The starting design is a 116-residue nanobody directed at a bacterial T9SS type A sorting domain-containing protein. It does not settle into any reliable position on the target, so at the outset there is no interface to inspect. All structures and binding effects described here are computed estimates, and none has been tested in the laboratory.

Target sequence: MSVSNEIADLTDIPGEFSLDQNYPNPFNPSTNISYSLPSNSTVNISVYDINGRKVADLLAGESKTAGNHTLSFDASNLASGVYLYRIDANSVSQNRSFSQIKRMTLIK

Starting nanobody: EVQLVESGGGLVQAGGSLRLSCAASGSIARVLSTGWYRQAPGKQRVVVASIDLLGFKYYSNSVKGRFTISRDNAKNTVYLQMNSLKPEDTAVYYCWLQDLSDGEYWGQGTQVTVSS

Modelled complex:
Amino acid sequence: MSVSNEIADLTDIPGEFSLDQNYPNPFNPSTNISYSLPSNSTVNISVYDINGRKVADLLAGESKTAGNHTLSFDASNLASGVYLYRIDANSVSQNRSFSQIKRMTLIK
Amino acid sequence: EVQLVESGGGLVQAGGSLRLSCAASGSIARVLSTGWYRQAPGKQRVVVASIDLLGFKYYSNSVKGRFTISRDNAKNTVYLQMNSLKPEDTAVYYCWLQDLSDGEYWGQGTQVTVSS
Repeated sequence: MSVSNEIADLTDIPGEFSLDQNYPNPFNPSTNISYSLPSNSTVNISVYDINGRKVADLLAGESKTAGNHTLSFDASNLASGVYLYRIDANSVSQNRSFSQIKRMTLIK
Repeated sequence: EVQLVESGGGLVQAGGSLRLSCAASGSIARVLSTGWYRQAPGKQRVVVASIDLLGFKYYSNSVKGRFTISRDNAKNTVYLQMNSLKPEDTAVYYCWLQDLSDGEYWGQGTQVTVSS
């Protein structure tokens, strides 16, 4: 079997969708949000306050390839507090969808 | 701490229905997400359905159209209505809850057995 370092892909295609806890957390004013896609997907990532009001769209229906992804979120314009980030990912080729929400704490 | 108590499992014939209930009690911080996982013999525990703080519902592909998750916030209870049951739905079903204080809680599990 030729597991191939040569494809330089070094990419392990994840077998499952996931949304990771942001890092750093607590954060000030920037943090990274990582997620995994087992297949090419359309992805939404949005941020909400704890009352359910949307305060940011980080990805809005964006096409992303299978693999592990990280984005940076800059909360310079938000007040300190607890915020929620939510992913919605839809893979047409595998007829799969995924949704998860996590919390993060901004301390300025 | 939060305690989760499941009820409603049992034996049912294929094509039948069951409704699972999960009551949460104790020092319940605001719920971020709650729902149901299941573990079939020899398999890993996998998500079945969930509902989050924003009201969004998730269903695994194997149960979409057959199962419905709902909750009663006044009773701190989440329900799973399982219709058109198949033998492959046989598993231990676990209630799961995550709160805004990073608490993650599991019920003891309830057996669902679907006979042909």

Residues are numbered sequentially along each chain, rather than by an antibody scheme. Each trial mutates the nanobody and compares it with the parent sequence, meaning the best design so far.

Trial 1 makes D102Q in CDR3, and predicted binding is reduced. The mutation swaps a negative charge for a neutral amide, but neither version docks convincingly, so no contact explains the loss.

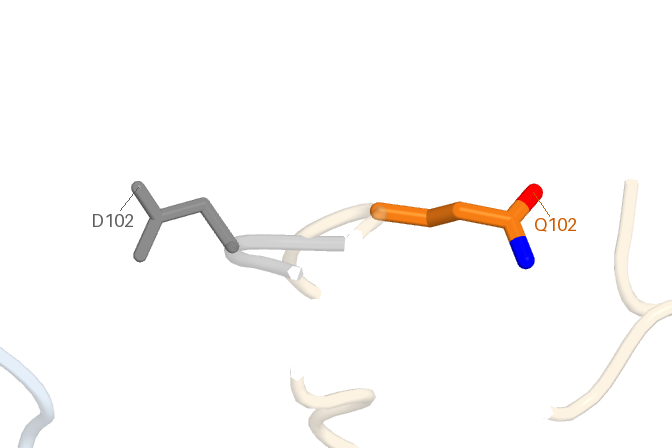
D102Q, with the old binder laid onto the new pose and no target residue near enough to draw; close-ups show old side chains in gray, new ones in orange and target residues in blue. The close-ups each come from a single predicted structure, whose polar contacts are dashed; some don't hold up in repeat predictions, and the text doesn't count them.

Trial 2 pairs R30F in CDR1 with L54H in CDR2, for a predicted loss. Rings replace a charged side chain and an aliphatic one, and the nanobody's placement stays uncertain.

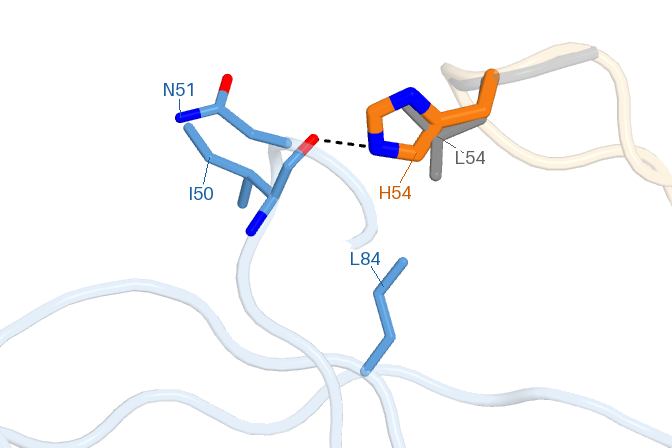
L54H near target Ile50, Asn51 and Leu84, with the old binder laid onto the new pose.

In trial 3, R30M and L32N reduce predicted binding. CDR1 gives up a positive charge at one position and becomes polar at the other, without finding a definite pose.

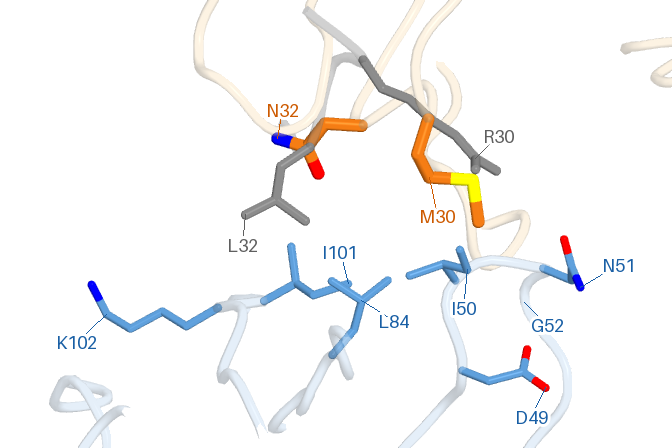
L32N and R30M with target residues including Ile50, Leu84 and Ile101.

Trial 4 combines L32T and L53I, and the result is a predicted loss. Both leucines become beta-branched residues, which are bulkier beside the backbone, but there is no dependable interface in which to judge their fit.

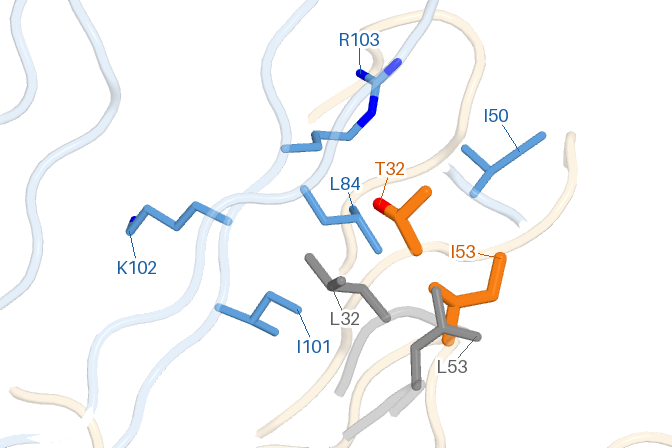
L32T and L53I near target Ile50, Leu84, Ile101, Lys102 and Arg103.

With E104D in trial 5, predicted binding is reduced. This CDR3 side chain keeps its charge and shortens by one carbon. The pose remains unresolved, leaving the loss unexplained.

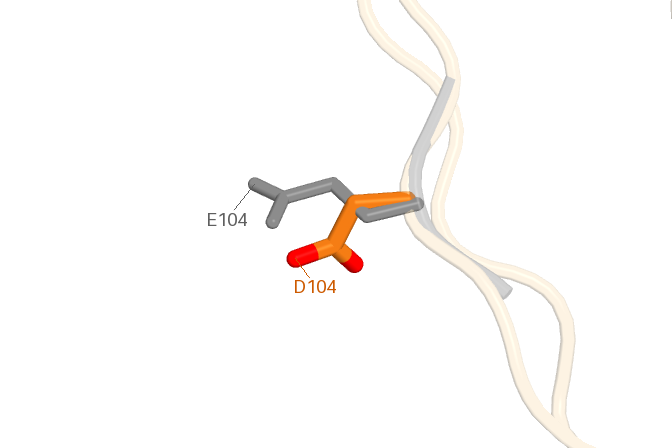
E104D, with the old binder laid onto the new pose and no target residue in range.

Trial 6 introduces L32M and Y58F, giving a predicted gain. The nanobody now takes up a defined position. Its Met32 rests against target Lys102 and Arg103, while Phe58 in CDR2 lies along the target strand at Ser97, Phe98 and Ser99. Flexible methionine may adapt to the carbon stems of the basic residues, and phenylalanine has no hydroxyl to accommodate, though the two contributions cannot be separated. This variant becomes the parent sequence.

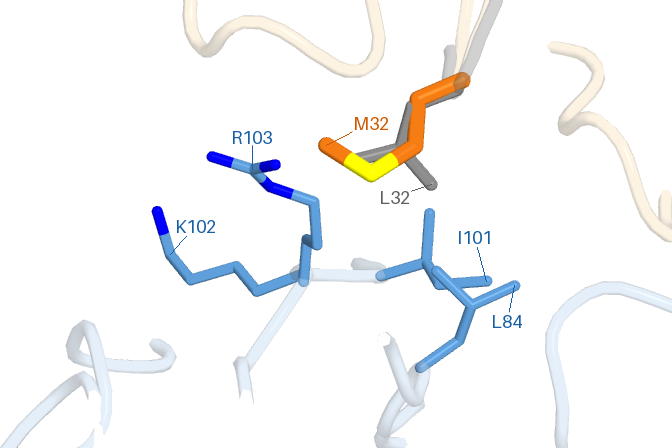
L32M beside target Leu84, Ile101, Lys102 and Arg103.

Trial 7 tests F56W and F58L, with a large predicted loss. In the parent sequence, Phe56 leans on target Arg86 and Phe58 covers target residues 97 to 99. Enlarging one ring while removing the other leaves no trustworthy pose, perhaps because both help seat CDR2.

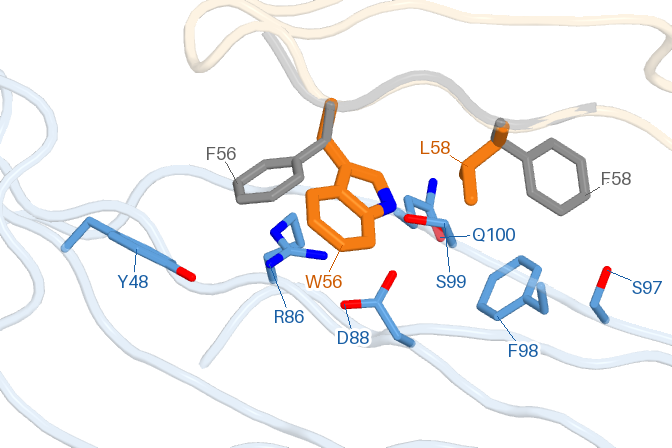
F58L and F56W laid onto the earlier pose, near target Tyr48, Arg86 and residues 97 to 100.

In trial 8, F58Y and G103N sharply reduce predicted binding. Position 58 regains its hydroxyl, and the defined pose disappears. Nanobody Gly103 has no consistent target contact to lose, which casts suspicion on the tyrosine, although replacing glycine can also alter a loop's shape.

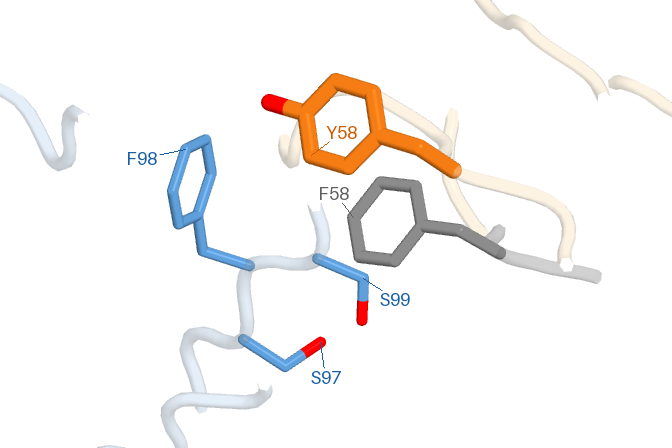
F58Y beside target Ser97, Phe98 and Ser99.

Trial 9 makes L100F in CDR3, and predicted binding is improved. Like the leucine, Phe100 packs against target Arg103 and keeps a backbone hydrogen bond with it, while nanobody Met32 gains contact with target Leu84. A flat ring may suit the arginine better or help settle neighboring CDR1. The mutation is carried forward.

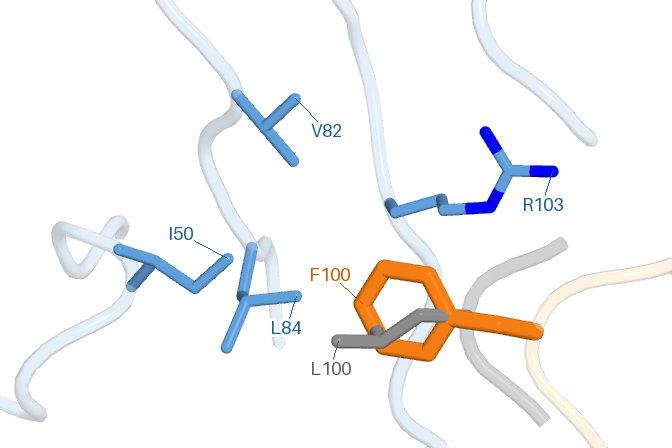
L100F among target Ile50, Val82, Leu84 and Arg103.

S33A and L53F, in trial 10, bring a large predicted loss. Nanobody Ser33 makes no lasting target contact, whereas Leu53 sits against target Leu84. The variant no longer docks reliably, possibly because a rigid ring is too bulky there, though serine's hydroxyl could also matter within the nanobody.

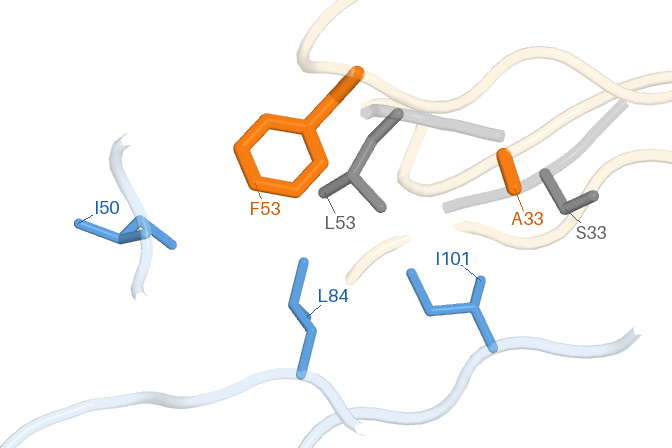
L53F and S33A near target Ile50, Leu84 and Ile101.

Trial 11 combines D102Q and G103N for a predicted gain. Nanobody Asp102 only grazes target Arg103, but the longer Gln102 hydrogen-bonds to that residue's backbone and to target Gln21. Unlike aspartate, its amide can both donate and accept hydrogen bonds. Asn103 stays clear of the target, and Met32 loses contact with target Lys102. The new bonds are a plausible source of the gain, although D102Q alone is unfavorable in the undocked starting design. Both mutations join the parent sequence.

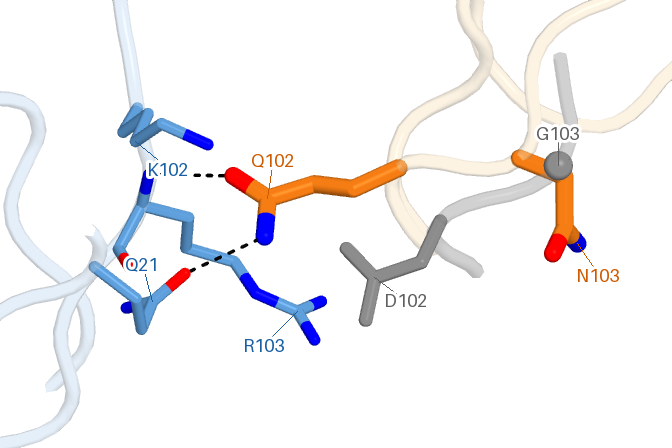
D102Q and G103N near target Gln21, Lys102 and Arg103.

Trial 12 returns to E104D, and predicted binding is improved. Neither acid makes a persistent target contact, so the interface does not explain the gain. The mutation is kept, and the contrast with trial 5 shows how much an outcome can depend on the surrounding sequence.

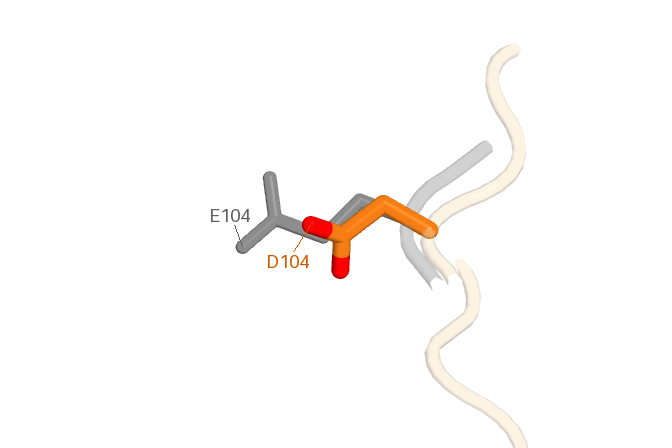
E104D, with no target residue close enough to draw.

Trial 13 makes F58L alone, giving a predicted loss. Leucine still touches target Ser97, Phe98 and Ser99, and nanobody Phe100 gains contact with target Leu84, but framework Asn61 loses its hydrogen bond to target Ser97. The broader ring probably supports this part of the interface better, even though both side chains reach the same residues.

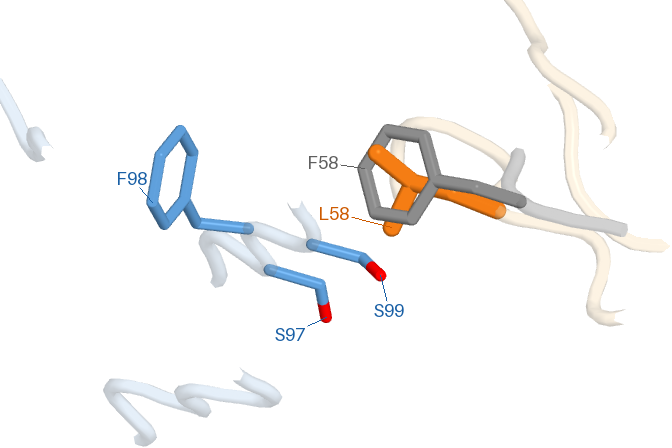
F58L against target Ser97, Phe98 and Ser99.

In trial 14, R30F, F56D and S101Q greatly reduce predicted binding, and the pose becomes uncertain. In the parent sequence, Arg30 and Ser101 merely brush target Ile50 and Arg103, respectively, while Phe56 packs against target Tyr48 and Arg86. Aspartate might pair with an arginine, but it cannot replace that aromatic surface, making F56D a likely contributor.

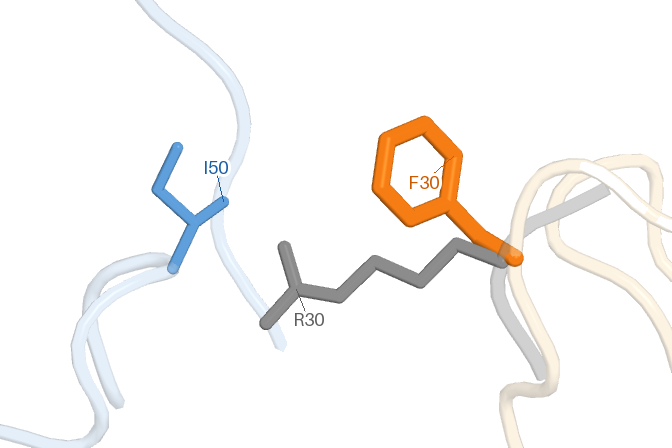
R30F laid onto the earlier pose, beside target Ile50.

Trial 15 pairs R30V with D52T, and the predicted loss is large. Nanobody Asp52 forms a salt bridge with target Arg86 and touches target Ile101. Neutral threonine cannot supply that charge pairing, which may be why the docking falls apart, although Arg30's light contact with target Ile50 is also at stake.

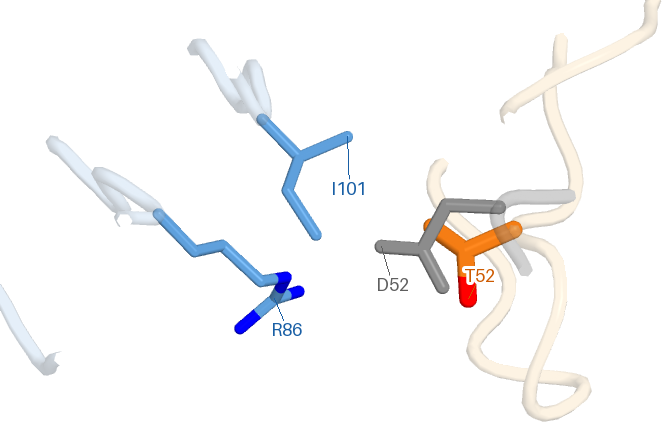
D52T laid onto the earlier pose, near target Arg86 and Ile101.

F56L and F58Y, in trial 16, produce a large predicted loss. Leu56 retains contact with target Arg86 but not Tyr48. Tyr58 keeps its strand packing and hydrogen-bonds to the side chain and backbone of target Ser97. Meanwhile, nanobody Asn61 gains a hydrogen bond to target Asn90 but loses its packing and backbone bond with target Asn95. New hydrogen bonds need not compensate for disturbed contacts nearby.

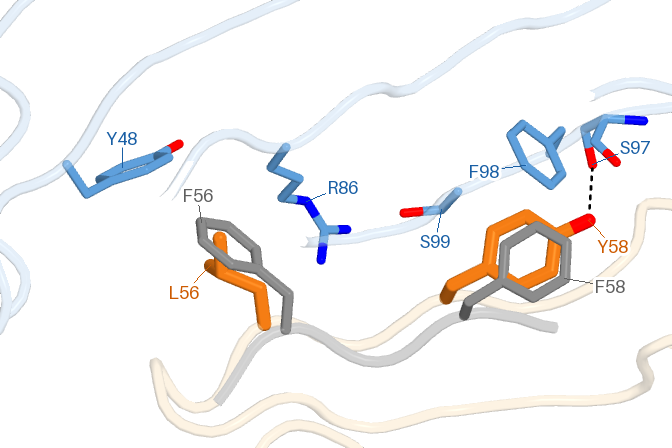
F58Y and F56L near target Tyr48, Arg86, Ser97, Phe98 and Ser99.

Trial 17 brings together A29G, L53I and S101A, and predicted binding is improved. Position 29 remains off the interface, and Ala101 skims target Arg103 as the serine does. Ile53 trades leucine's packing on target Leu84 for light contact with Leu84 and Ile101. Elsewhere, nanobody Met32 regains target Lys102, while Phe100 loses target Val82. These mixed shifts offer no clear explanation, and all three mutations pass into the parent sequence together.

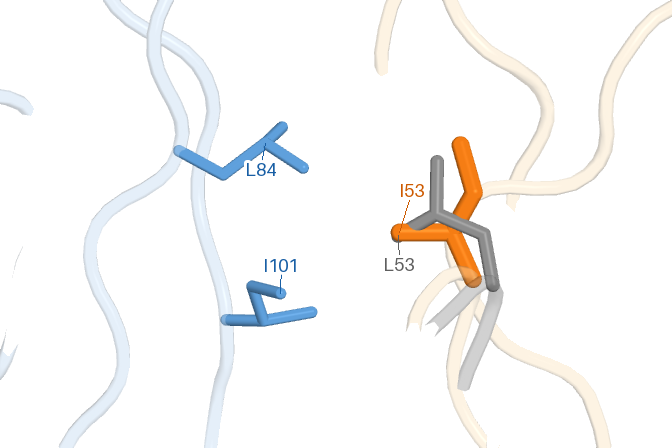
L53I beside target Leu84 and Ile101.

Trial 18 tests D52S, I53V and L54F, for a large predicted loss. Serine removes the salt bridge to target Arg86, and valine shortens a lightly engaged side chain. Phenylalanine may crowd the spot where Leu54 nestles among target Tyr48, Leu84 and Ile101. No stable pose emerges, and any of the three could contribute.

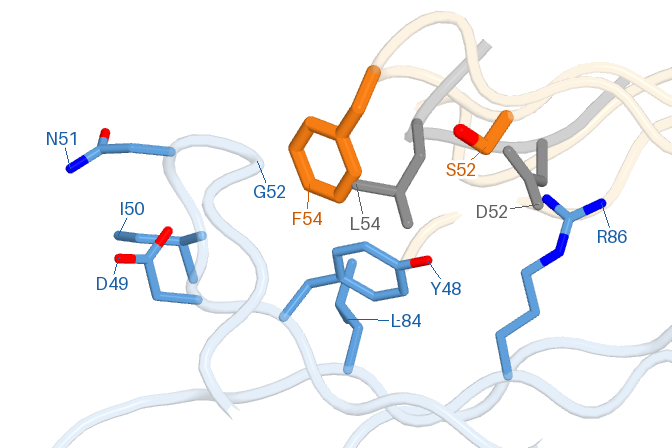
L54F and D52S with target residues including Tyr48, Ile50, Leu84 and Arg86.

With S33T, Y59M and F100Y in trial 19, predicted binding is reduced. Positions 33 and 59 keep their faint contacts with target Ile101 and Ser97, respectively. Tyr100 preserves the packing and backbone bond with target Arg103 but loses target Ile50, while nanobody Ile53 packs more firmly on target Leu84. The added hydroxyl may fit poorly beside a nonpolar patch, though this trial does not isolate it.

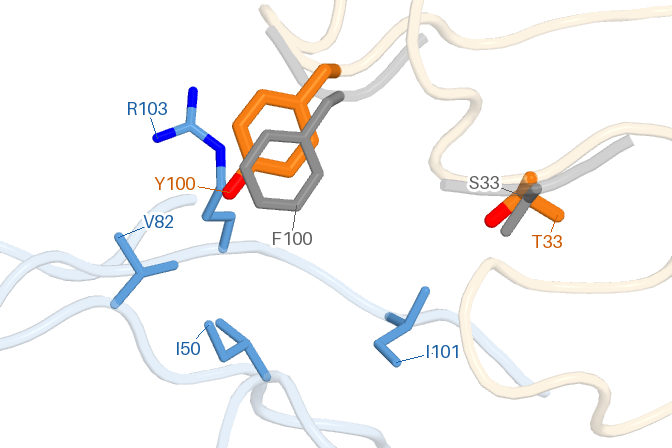
F100Y and S33T near target Ile50, Val82, Ile101 and Arg103.

The best design overall comes from trial 17 and carries A29G, L32M, L53I, Y58F, L100F, S101A, D102Q, G103N and E104D. Its modeled interface is well defined, and its predicted binding is greatly improved over the start.

Final nanobody: EVQLVESGGGLVQAGGSLRLSCAASGSIGRVMSTGWYRQAPGKQRVVVASIDILGFKFYSNSVKGRFTISRDNAKNTVYLQMNSLKPEDTAVYYCWLQDFAQNDYWGQGTQVTVSS

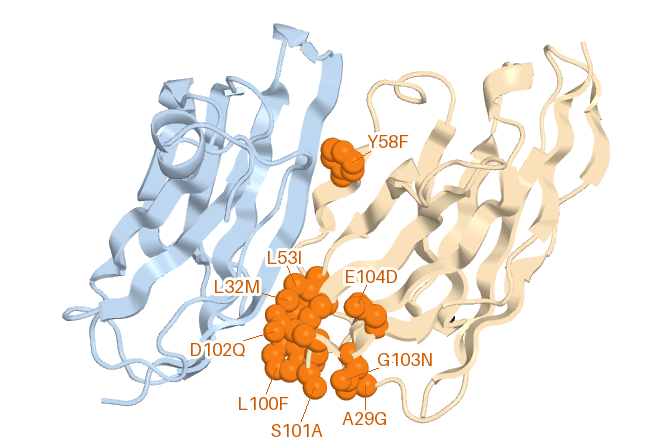
The final complex, with the target in pale blue, the nanobody in pale orange and side chains that differ from the start as orange spheres.

The predictions favor a binder that covers the target's exposed strands with nonpolar side chains and adds a few well-placed polar bonds. In CDR2, that means acidic Asp52 opposite target Arg86, aliphatic Leu54 among target Tyr48, Leu84 and Ile101, and phenylalanines at 56, against target Tyr48 and Arg86, and at 58, along target residues 97 to 99. Framework Asn61 adds hydrogen bonds to target Asn95 and Ser97. In CDR1, flexible Met32 covers target Leu84, Ile101 and Lys102, while Arg30 rests on target Ile50. CDR3 supplies an aromatic ring at 100 against target Ile50 and Arg103, and an amide at 102 for target Gln21 and the Arg103 backbone.

The clearest mutation to avoid is leucine at nanobody position 58. On evidence from combined mutations only, the predictions also disfavor removing the charge at 52, replacing Arg30 or Phe56, placing rings at 53 or 54, and adding a hydroxyl to the rings at 58 or 100.